# A nanobody against CutA from Magnetococcales

The nanobody covers a surface of the divalent-cation tolerance protein CutA, from Magnetococcales, formed by two helices and their adjoining loops. The patch mixes charged and nonpolar side chains with a stretch of accessible backbone.

Target sequence: MAMILIWSTLPKEEMALQLGQQLVEEQLVACAHLLPAGRSVYRWQGALQQEVEWTLLLKTRESLYSQVERRLRELHPYEVPEIMATAVVQVWQGYLDWVQASAPEQSMENA

Starting nanobody: QVQLQESGGGLVQPGGSLRLSCAASGTIIRRNALGWYRQAPGKERELVASIGSGGGTIYAESVEGRFTISRDNVKNTLYLQMNSLKPEDTAMYYCRDWNKDSWGQGTQVTVSS

Structure prediction before any mutation:
């Protein structure tokens, strides 16, 4: 089972921490790691913008991507939030085991 | 710019209920993430509840099960229903739009005998 990193950018540090905590509590991610504040530069409606933002890095199993994406879309302050995944091509097995235990798959079979 | 006006605070006995309202004006307010904060005397301001652009909610542990955040997009109003109030809920309550870095003047909630 592959591991992924999910990236999202938020406008406030406390919201990023609270959103990350919510996802960990829901067992959708094993870890929510908040990077220090950075600056985003982009063009919007013909004008350059520069904003202070926080990157939330989520560590989870690939099979949970759709559930994490849906939950982020529900909770995120932006209407069009950054939500994207990068594949983890190699990971030490002990860490992978911990990630999978902390973010377990939900059953999709009739019991 | 978005302008926020809080109302609905007051004095209430323990176990009572209040509903706070936040009237929002401006062009961006119907789908932006909104939240309620509070600041008790001698304490830092803390998040109480938020509702995201997609309608998901987050509550502080201390109020979960007792407070409910909601939004009326027709009236452009954010609500906080506060039930089973405790003296620890005494604070100035503020409404905030996460996309703007502005606060209203707040509405005082006092829970005492």
């Amino acid at each position: 089972m592959a591991m992924i990193l999910i990236w999202s950018t938020l406008p406030k540090e406390e919201m990023a921490l609270q959103l990350g905590q919510q996802l960990v509590e829901e067992q959708l991610v094993a870890c929510a790691h908040l990077l220090p504040a950075g600056r985003s530069v982009y063009r919007w409606q013909g004008a350059l913008q520069q904003e202070v933002e926080w990157t939330l890095l989520l560590k989870t199993r690939e099979s949970l991507y759709s559930q994490v994406e849906r939950r982020l879309r529900e909770l995120h302050p932006y209407e069009v939030p950054e939500i994207m995944a990068t594949a983890v091509v190699q990971v030490w097995q002990g860490y992978l085991d911990w990630v999978q235990a902390s973010a377990p798959e939900q059953s999709m079979e009739n019991a | 710019q978005v302008q926020l006006q809080e109302s609905g605070g007051g004095l209430v006995q323990p176990g009572g209920s209040l509903r706070l309202s936040c009237a929002a004006s401006g062009t961006i307010i119907r789908r932006n993430a909104l939240g309620w904060y509070r600041q008790a005397p001698g304490k830092e301001r803390e998040l109480v509840a938020s509702i995201g652009s997609g309608g998901g909610t987050i509550y502080a542990e201390s109020v979960e099960g007792r407070f409910t955040i909601s939004r009326d997009n027709v009236k452009n109003t954010l609500y906080l229903q506060m039930n089973s109030l405790k003296p620890e809920d005494t604070a100035m309550y503020y409404c905030r739009d996460w996309n703007k870095d502005s606060w209203g003047q707040g509405t005082q909630v006092t829970v005492s005998s």

Numbering runs sequentially along each chain rather than following an antibody scheme. All structures and binding changes described here are predictions of a computational model, not experimental observations.

In the starting design, binder residues Ser53 to Gly56 in CDR2 form backbone hydrogen bonds with target Glu74 and His76, and binder Ile58 rests against target Leu75. In CDR1, binder Arg31 and Ala33 meet target Glu79 and Pro77, respectively. In CDR3, binder Trp98 covers target Lys12, Glu14 and Met15, while binder Asp101 pairs with the same lysine.

Every substitution is in the binder. Each variant is built on, and compared with, the working design, meaning the best design up to that point.

## CDR1 and CDR3 on either side of the site

R30S, in CDR1, is predicted to boost binding. Neither arginine nor serine holds a steady contact with the target here, although binder Ile58 gains one with target Gln18. Any benefit is presumably indirect, perhaps through the way the loop settles. Ser30 enters the working design.

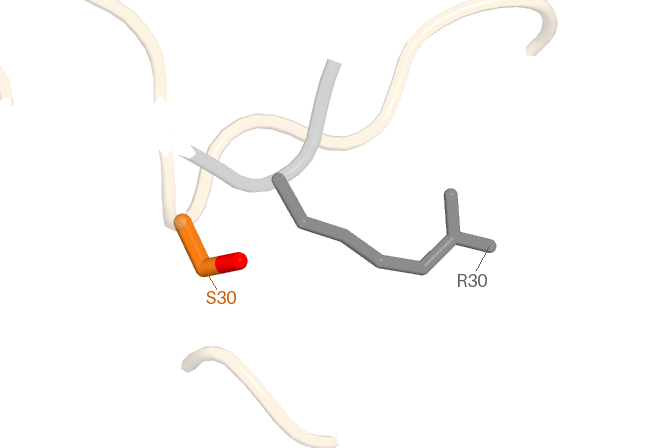
R30S, with the old side chain in gray and the new one in orange; target residues, blue in the close-ups, are too distant to be drawn here. Each close-up shows one of several predicted models, with close polar atoms joined by dashes; the text follows the consensus of the predictions, so the two can differ.

With W98F in CDR3, the nanobody is far less likely to bind, by the model. The tryptophan spreads across target Lys12, Glu14 and Met15, whereas the phenylalanine variant cannot be placed reliably on the target. In this version of the interface, the smaller ring may leave too much of that patch uncovered. The working design keeps Trp98.

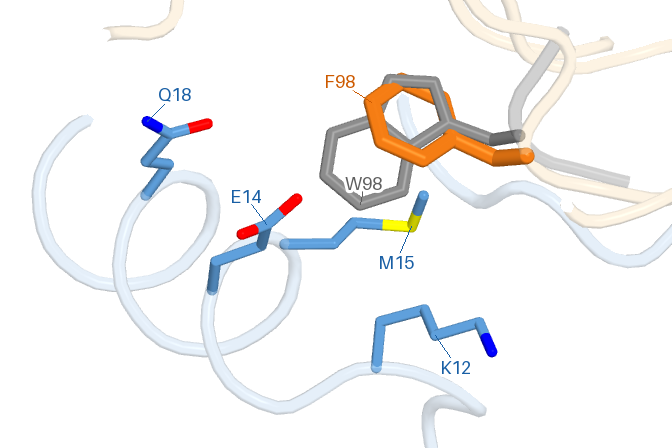
W98F beside target Lys12, Glu14, Met15 and Gln18.

## The loops around target Glu74 to Glu79

S53Y, in CDR2, is predicted to diminish binding. Binder Ser53 hydrogen-bonds to the backbone of target His76 through both its main chain and its hydroxyl. With tyrosine, no dependable complex emerges, possibly because a large ring is hard to house where two backbones run so close. The serine stays.

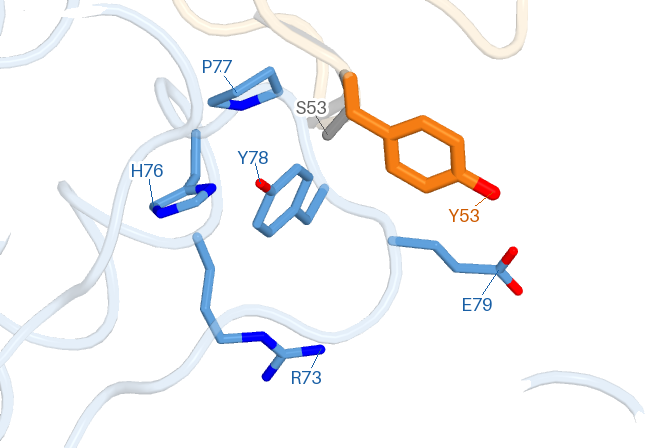
S53Y with target Arg73 and His76 to Glu79.

S53P+I58K is predicted to be strongly deleterious and is dropped. It replaces both the serine bonded to target His76 and the isoleucine lying against target Gln18, Gln22 and Leu75, leaving the binding mode uncertain. Proline restricts the backbone and lacks an amide hydrogen, while lysine brings charge to an uncharged patch. Either could be responsible.

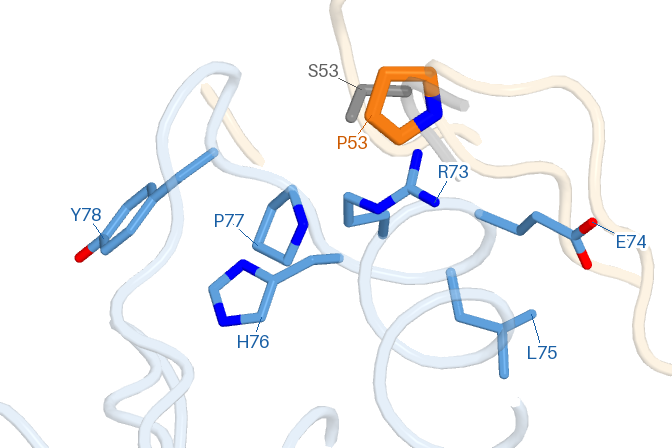
S53P near target Arg73 to Tyr78, with the variant laid onto the earlier design's pose.

G54L sharply diminishes predicted binding. Binder Gly54 makes a main-chain hydrogen bond with target Glu74, and the model finds no convincing placement once it becomes leucine. Glycine permits backbone angles that other residues adopt poorly, so the CDR2 turn may need that freedom, or simply the empty space. Gly54 is retained.

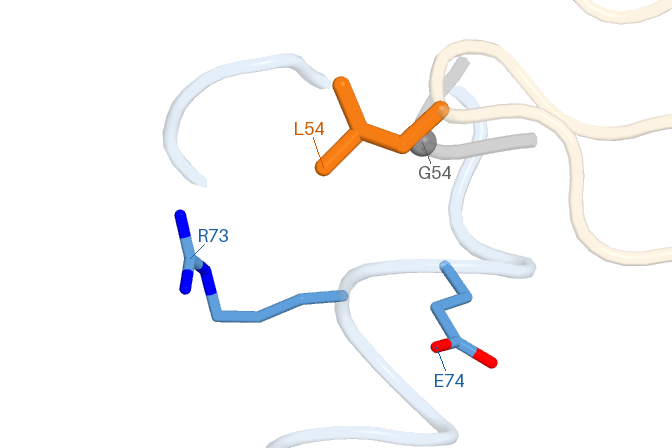
G54L next to target Arg73 and Glu74.

In CDR3, N99T+D101E makes the nanobody less likely to bind, by the model. Beforehand, binder Asn99 hydrogen-bonds to the backbone of target Pro77, and binder Asp101 forms a salt bridge with target Lys12. The variant's arrangement is too uncertain to show what survives. Both substitutions preserve polarity or charge but alter reach and shape, and their effects cannot be separated. Neither is kept.

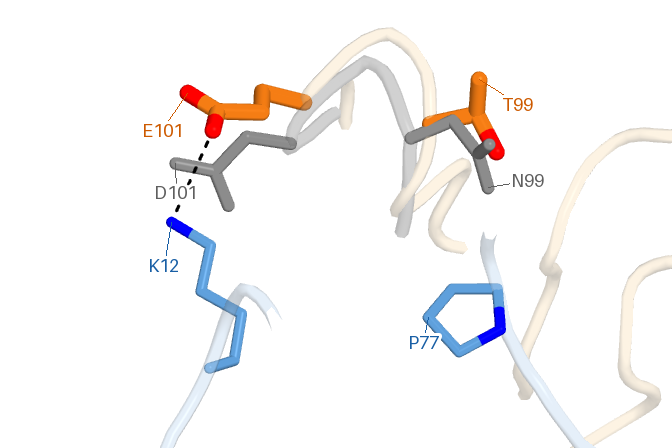
N99T+D101E with target Lys12 and Pro77.

For S53G+G54I, the prediction is a large loss of binding, and the working design is unchanged. The original residues bond to target His76 and Glu74, respectively, while the variant has no well-defined position on the target. A glycine one place earlier does not appear to make up for a branched side chain at binder position 54, though this pair alone cannot assign the blame.

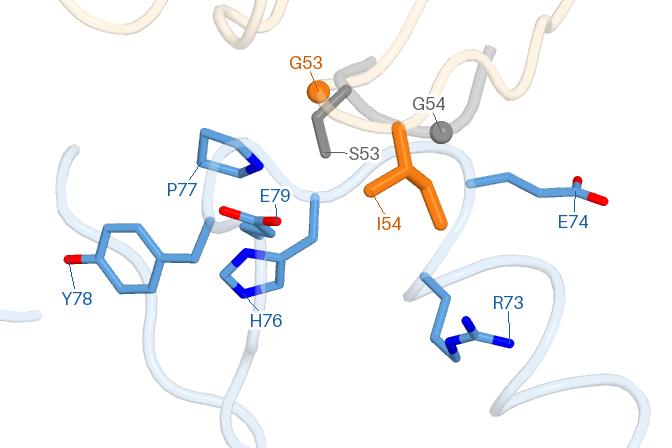
S53G+G54I with target Arg73, Glu74 and His76 to Glu79.

G54I on its own is predicted to be strongly deleterious and is discarded. The glycine's backbone bond to target Glu74 gives way to an unresolved interface even with binder Ser53 intact. Isoleucine is therefore enough to cause a large loss, and its agreement with leucine suggests that this turn cannot accept a bulky side chain.

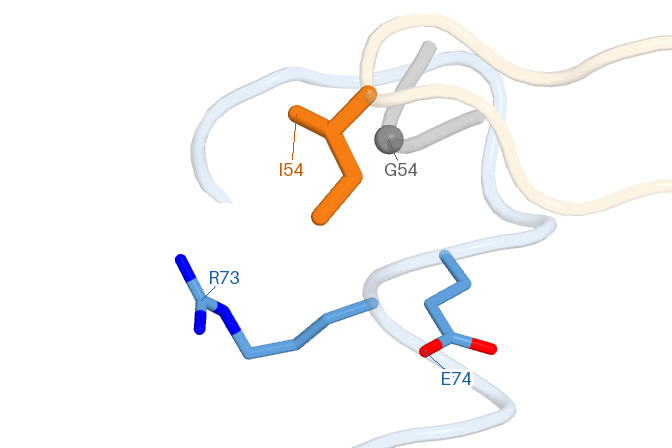
G54I next to target Arg73 and Glu74.

R31S, in CDR1, is predicted to be neutral. Arginine lies along target Glu79 and forms a salt bridge with it, while serine stays in contact and offers a hydrogen bond instead. A small polar partner seems to serve this glutamate about as well as a charged one. With nothing gained, the working design keeps Arg31.

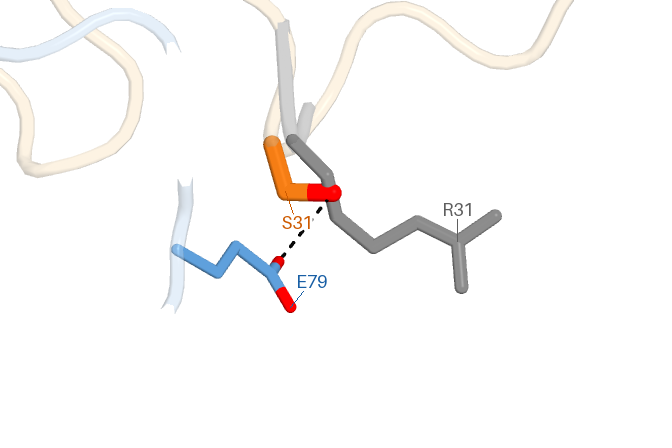
R31S beside target Glu79.

By the model, G55V leaves the nanobody much less likely to bind. Like its neighbour, binder Gly55 bonds to the backbone of target Glu74, and the valine variant cannot be positioned with confidence. Valine branches close to the main chain and may prevent the turn from folding around the end of the target helix. The glycine stays.

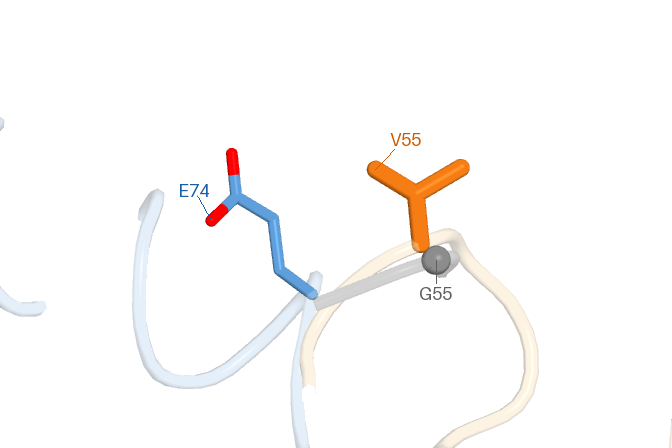
G55V beside target Glu74.

A33G, in CDR1, is predicted to boost binding greatly. Alanine only rests against target Pro77, whereas glycine forms a backbone-to-backbone hydrogen bond with it. Elsewhere, binder Leu47 in the framework gains contact with target Glu14 and Met15, binder Ile58 reaches target Leu19, and binder Trp98 loses touch with target Glu14. Removing one methyl group plausibly lets the main chain approach the proline's carbonyl and seats the nanobody more closely against the helix. Gly33 joins the working design.

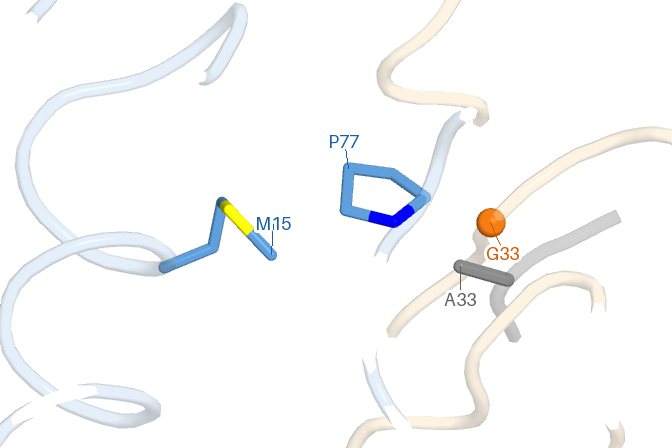
A33G with target Met15 and Pro77.

## The rim of the interface and CDR2

R31Y+T57F is predicted to diminish binding severely and is not carried forward. Binder Arg31 lies against target Glu79, and binder Thr57 only grazes target Leu75. With aromatic rings at both sites, the model settles on no clear complex. The earlier serine variant suggests that arginine itself is dispensable, so added bulk is a reasonable suspect, but it could matter at either position.

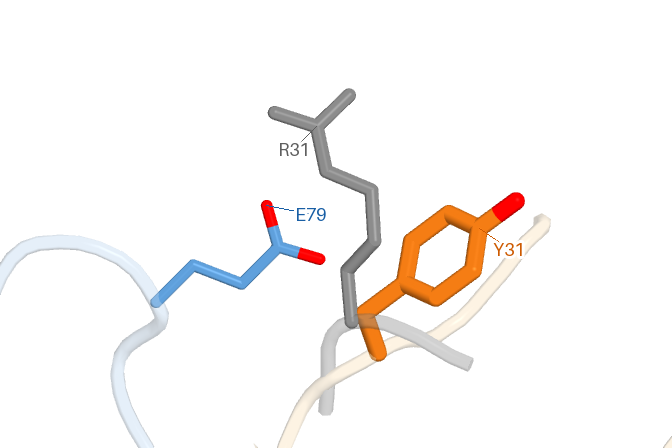
R31Y, one substitution of the pair, beside target Glu79.

The CDR3 substitution D101S is predicted to be deleterious. The aspartate's salt bridge to target Lys12 disappears, serine makes no lasting contact in its place, and binder Arg31 also loses its contact with target Glu79. These losses may together explain the result in this design, without implying that the position always needs a charge. Binder Asp101 is retained.

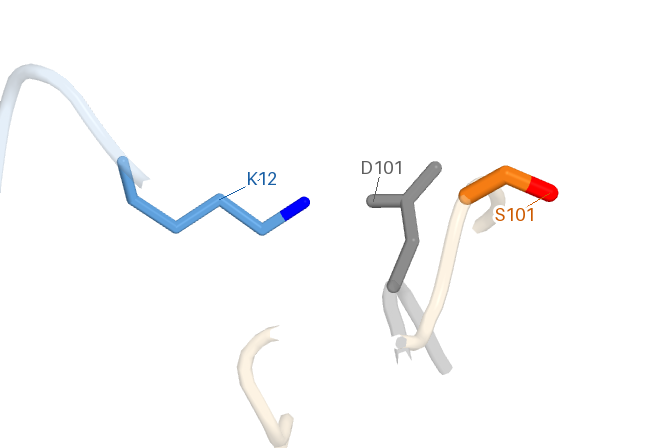
D101S near target Lys12.

S53G alone makes binding far less likely, by the model. In the working design, Ser53 has a main-chain bond to target His76, and its hydroxyl reaches the backbone of target His76 and Tyr78. The glycine variant yields no trustworthy arrangement. Besides removing the hydroxyl, it creates an unbroken glycine run from binder position 52 to 56, which may be too flexible. Given that tyrosine also fares poorly, serine seems to balance small size with some restraint, and it stays.

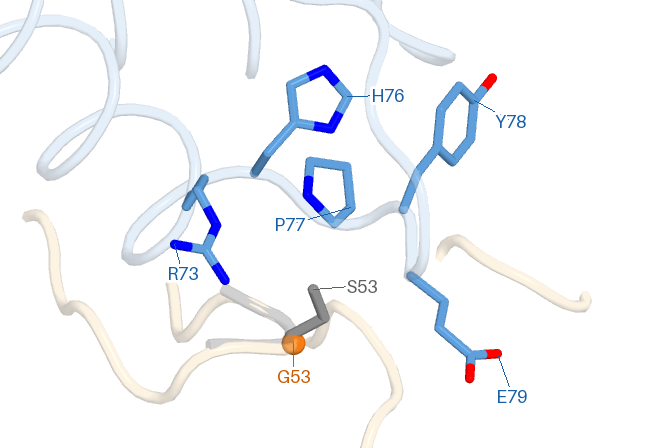
S53G with target Arg73 and His76 to Glu79.

At the end of CDR2, Y59E is predicted to be beneficial. Tyrosine only brushes target Gln18, and glutamate has no persistent target partner. The hydroxyl of binder Ser53 even loses its bonds to target His76 and Tyr78, suggesting that these are not the main reason serine is favored there. The contacts do not explain the gain. Glu59 is carried forward.

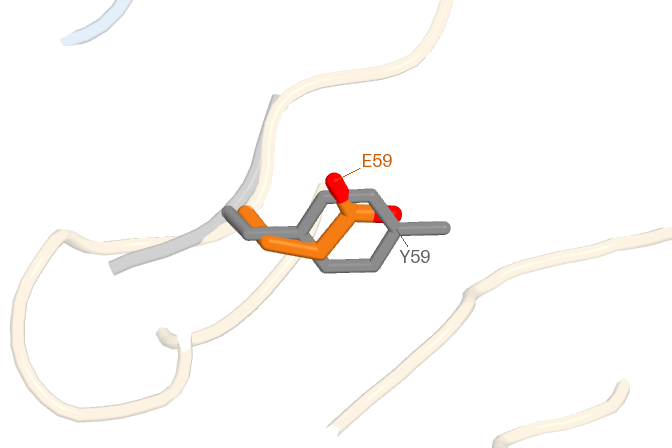
Y59E, with no target residue near enough to be drawn.

## CDR3 around target Lys12, and the base of CDR2

W98F+N99V is predicted to boost binding. Binder Phe98 keeps the tryptophan's contacts with target Lys12 and Met15, adds one with target Pro77, and hydrogen-bonds to that lysine through its backbone. Binder Val99 exchanges the asparagine's hydrogen bond to target Pro77 for packing against target Pro77 and Tyr78. Binder Asp101 also comes to lie against target Lys12.

The pair seems to offer a nonpolar surface suited to the target's methionine, proline and tyrosine. Since W98F alone is strongly deleterious in the earlier prediction, valine may complement the smaller ring. However, the working design has also acquired Gly33 and Glu59 in between, so the reversal cannot be credited to valine alone. Both substitutions are adopted.

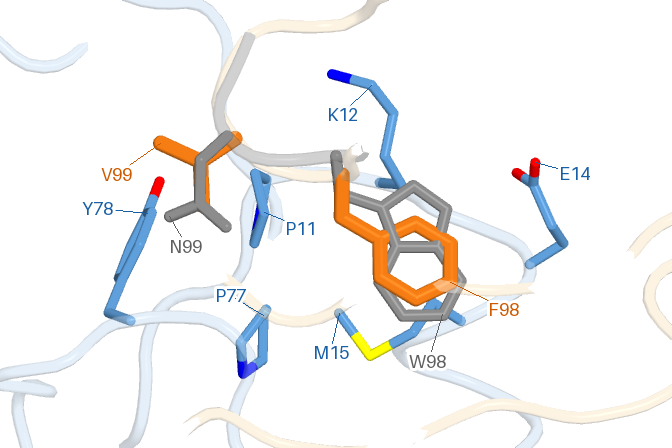
W98F+N99V among target Pro11, Lys12, Glu14, Met15, Pro77 and Tyr78.

G52N, in CDR2, is predicted to be highly deleterious. Binder Gly52 makes only glancing contact with target Glu74, Leu75 and His76, yet the asparagine variant has no reliable fit. A glycine with little direct contact can still matter, here perhaps because a side chain would crowd the target or distort the adjacent turn. Gly52 remains.

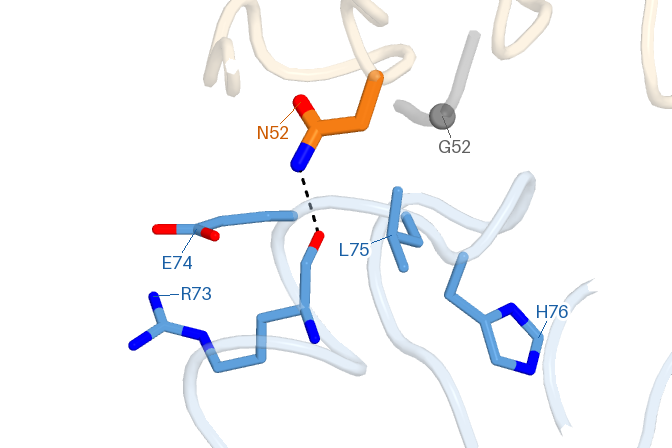
G52N facing target Arg73, Glu74, Leu75 and His76.

D101G leaves predicted binding essentially unchanged. Aspartate both lies against target Lys12 and forms a salt bridge with it, whereas glycine scarcely reaches it. This contrasts with the loss for D101S. The remodelled CDR3 may depend less on the salt bridge, or glycine may suit the loop better than serine, and the contacts do not decide between these readings. The working design keeps Asp101.

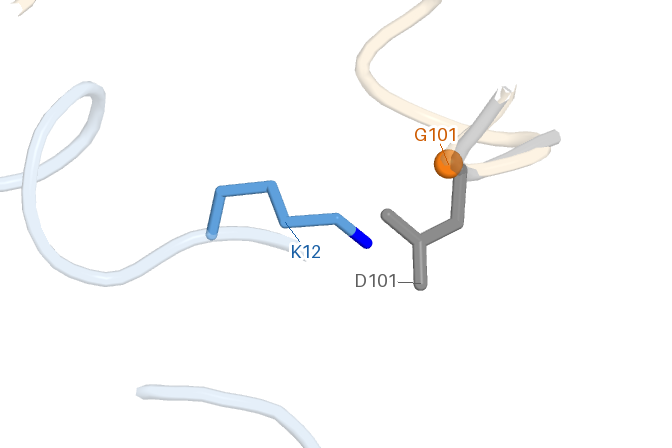
D101G near target Lys12.

With R96T, at the start of CDR3, the nanobody is about as likely to bind as before, by the model. Arginine forms a salt bridge with target Glu14 but also sits against the like charge of target Lys12. Threonine engages neither. Binder Tyr37 also stops packing against target Glu14, and binder Phe98 loses its backbone bond to target Lys12. Relief of repulsion may offset these losses. Binder Arg96 is kept.

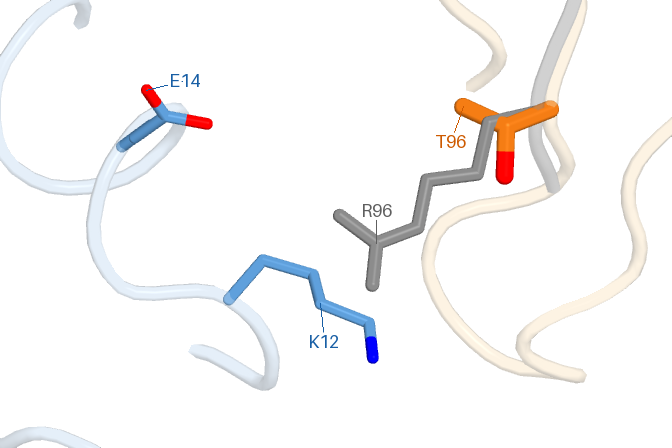
R96T with target Lys12 and Glu14.

## The whole interface

The best design overall carries R30S+A33G+Y59E+W98F+N99V. By the model, it is far more likely to bind than the starting nanobody, and its interface is predicted with confidence.

Final nanobody: QVQLQESGGGLVQPGGSLRLSCAASGTIISRNGLGWYRQAPGKERELVASIGSGGGTIEAESVEGRFTISRDNVKNTLYLQMNSLKPEDTAMYYCRDFVKDSWGQGTQVTVSS

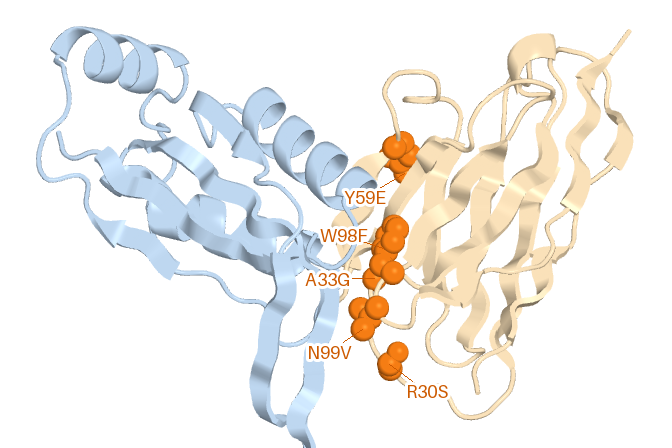
The final complex, with the target in pale blue, the binder in pale orange and the side chains that differ from the start as orange spheres.

The predictions favor, above all, a close backbone fit along target Glu74 to Pro77. Binder Gly33 bonds to target Pro77, binder Ser53 to target His76, and binder Gly54, Gly55 and Gly56 to target Glu74. Glycine is preferred over every alternative tried at binder positions 33, 52, 54 and 55, as is serine at 53.

Around that backbone, the favored design uses nonpolar side chains. Binder Phe98 and Val99, best treated as a pair, cover target Lys12, Met15, Pro77 and Tyr78. Binder Leu47 and Ile58 line the helix from target Glu14 to Gln22, with the isoleucine also reaching target Leu75. Binder Tyr37 and Ser50 add hydrogen bonds to target Glu14 and Gln18, respectively, although none of these four helix contacts is tested by a single substitution.

Salt bridges appear more negotiable. Binder Arg31, Arg96 and Asp101 each have an uncharged replacement that is predicted to be neutral, though serine at 101 is deleterious where it is tried. Away from direct contact, the predictions prefer binder Ser30 and Glu59. What they most consistently disfavor is adding bulk to the CDR2 turn or replacing its serine.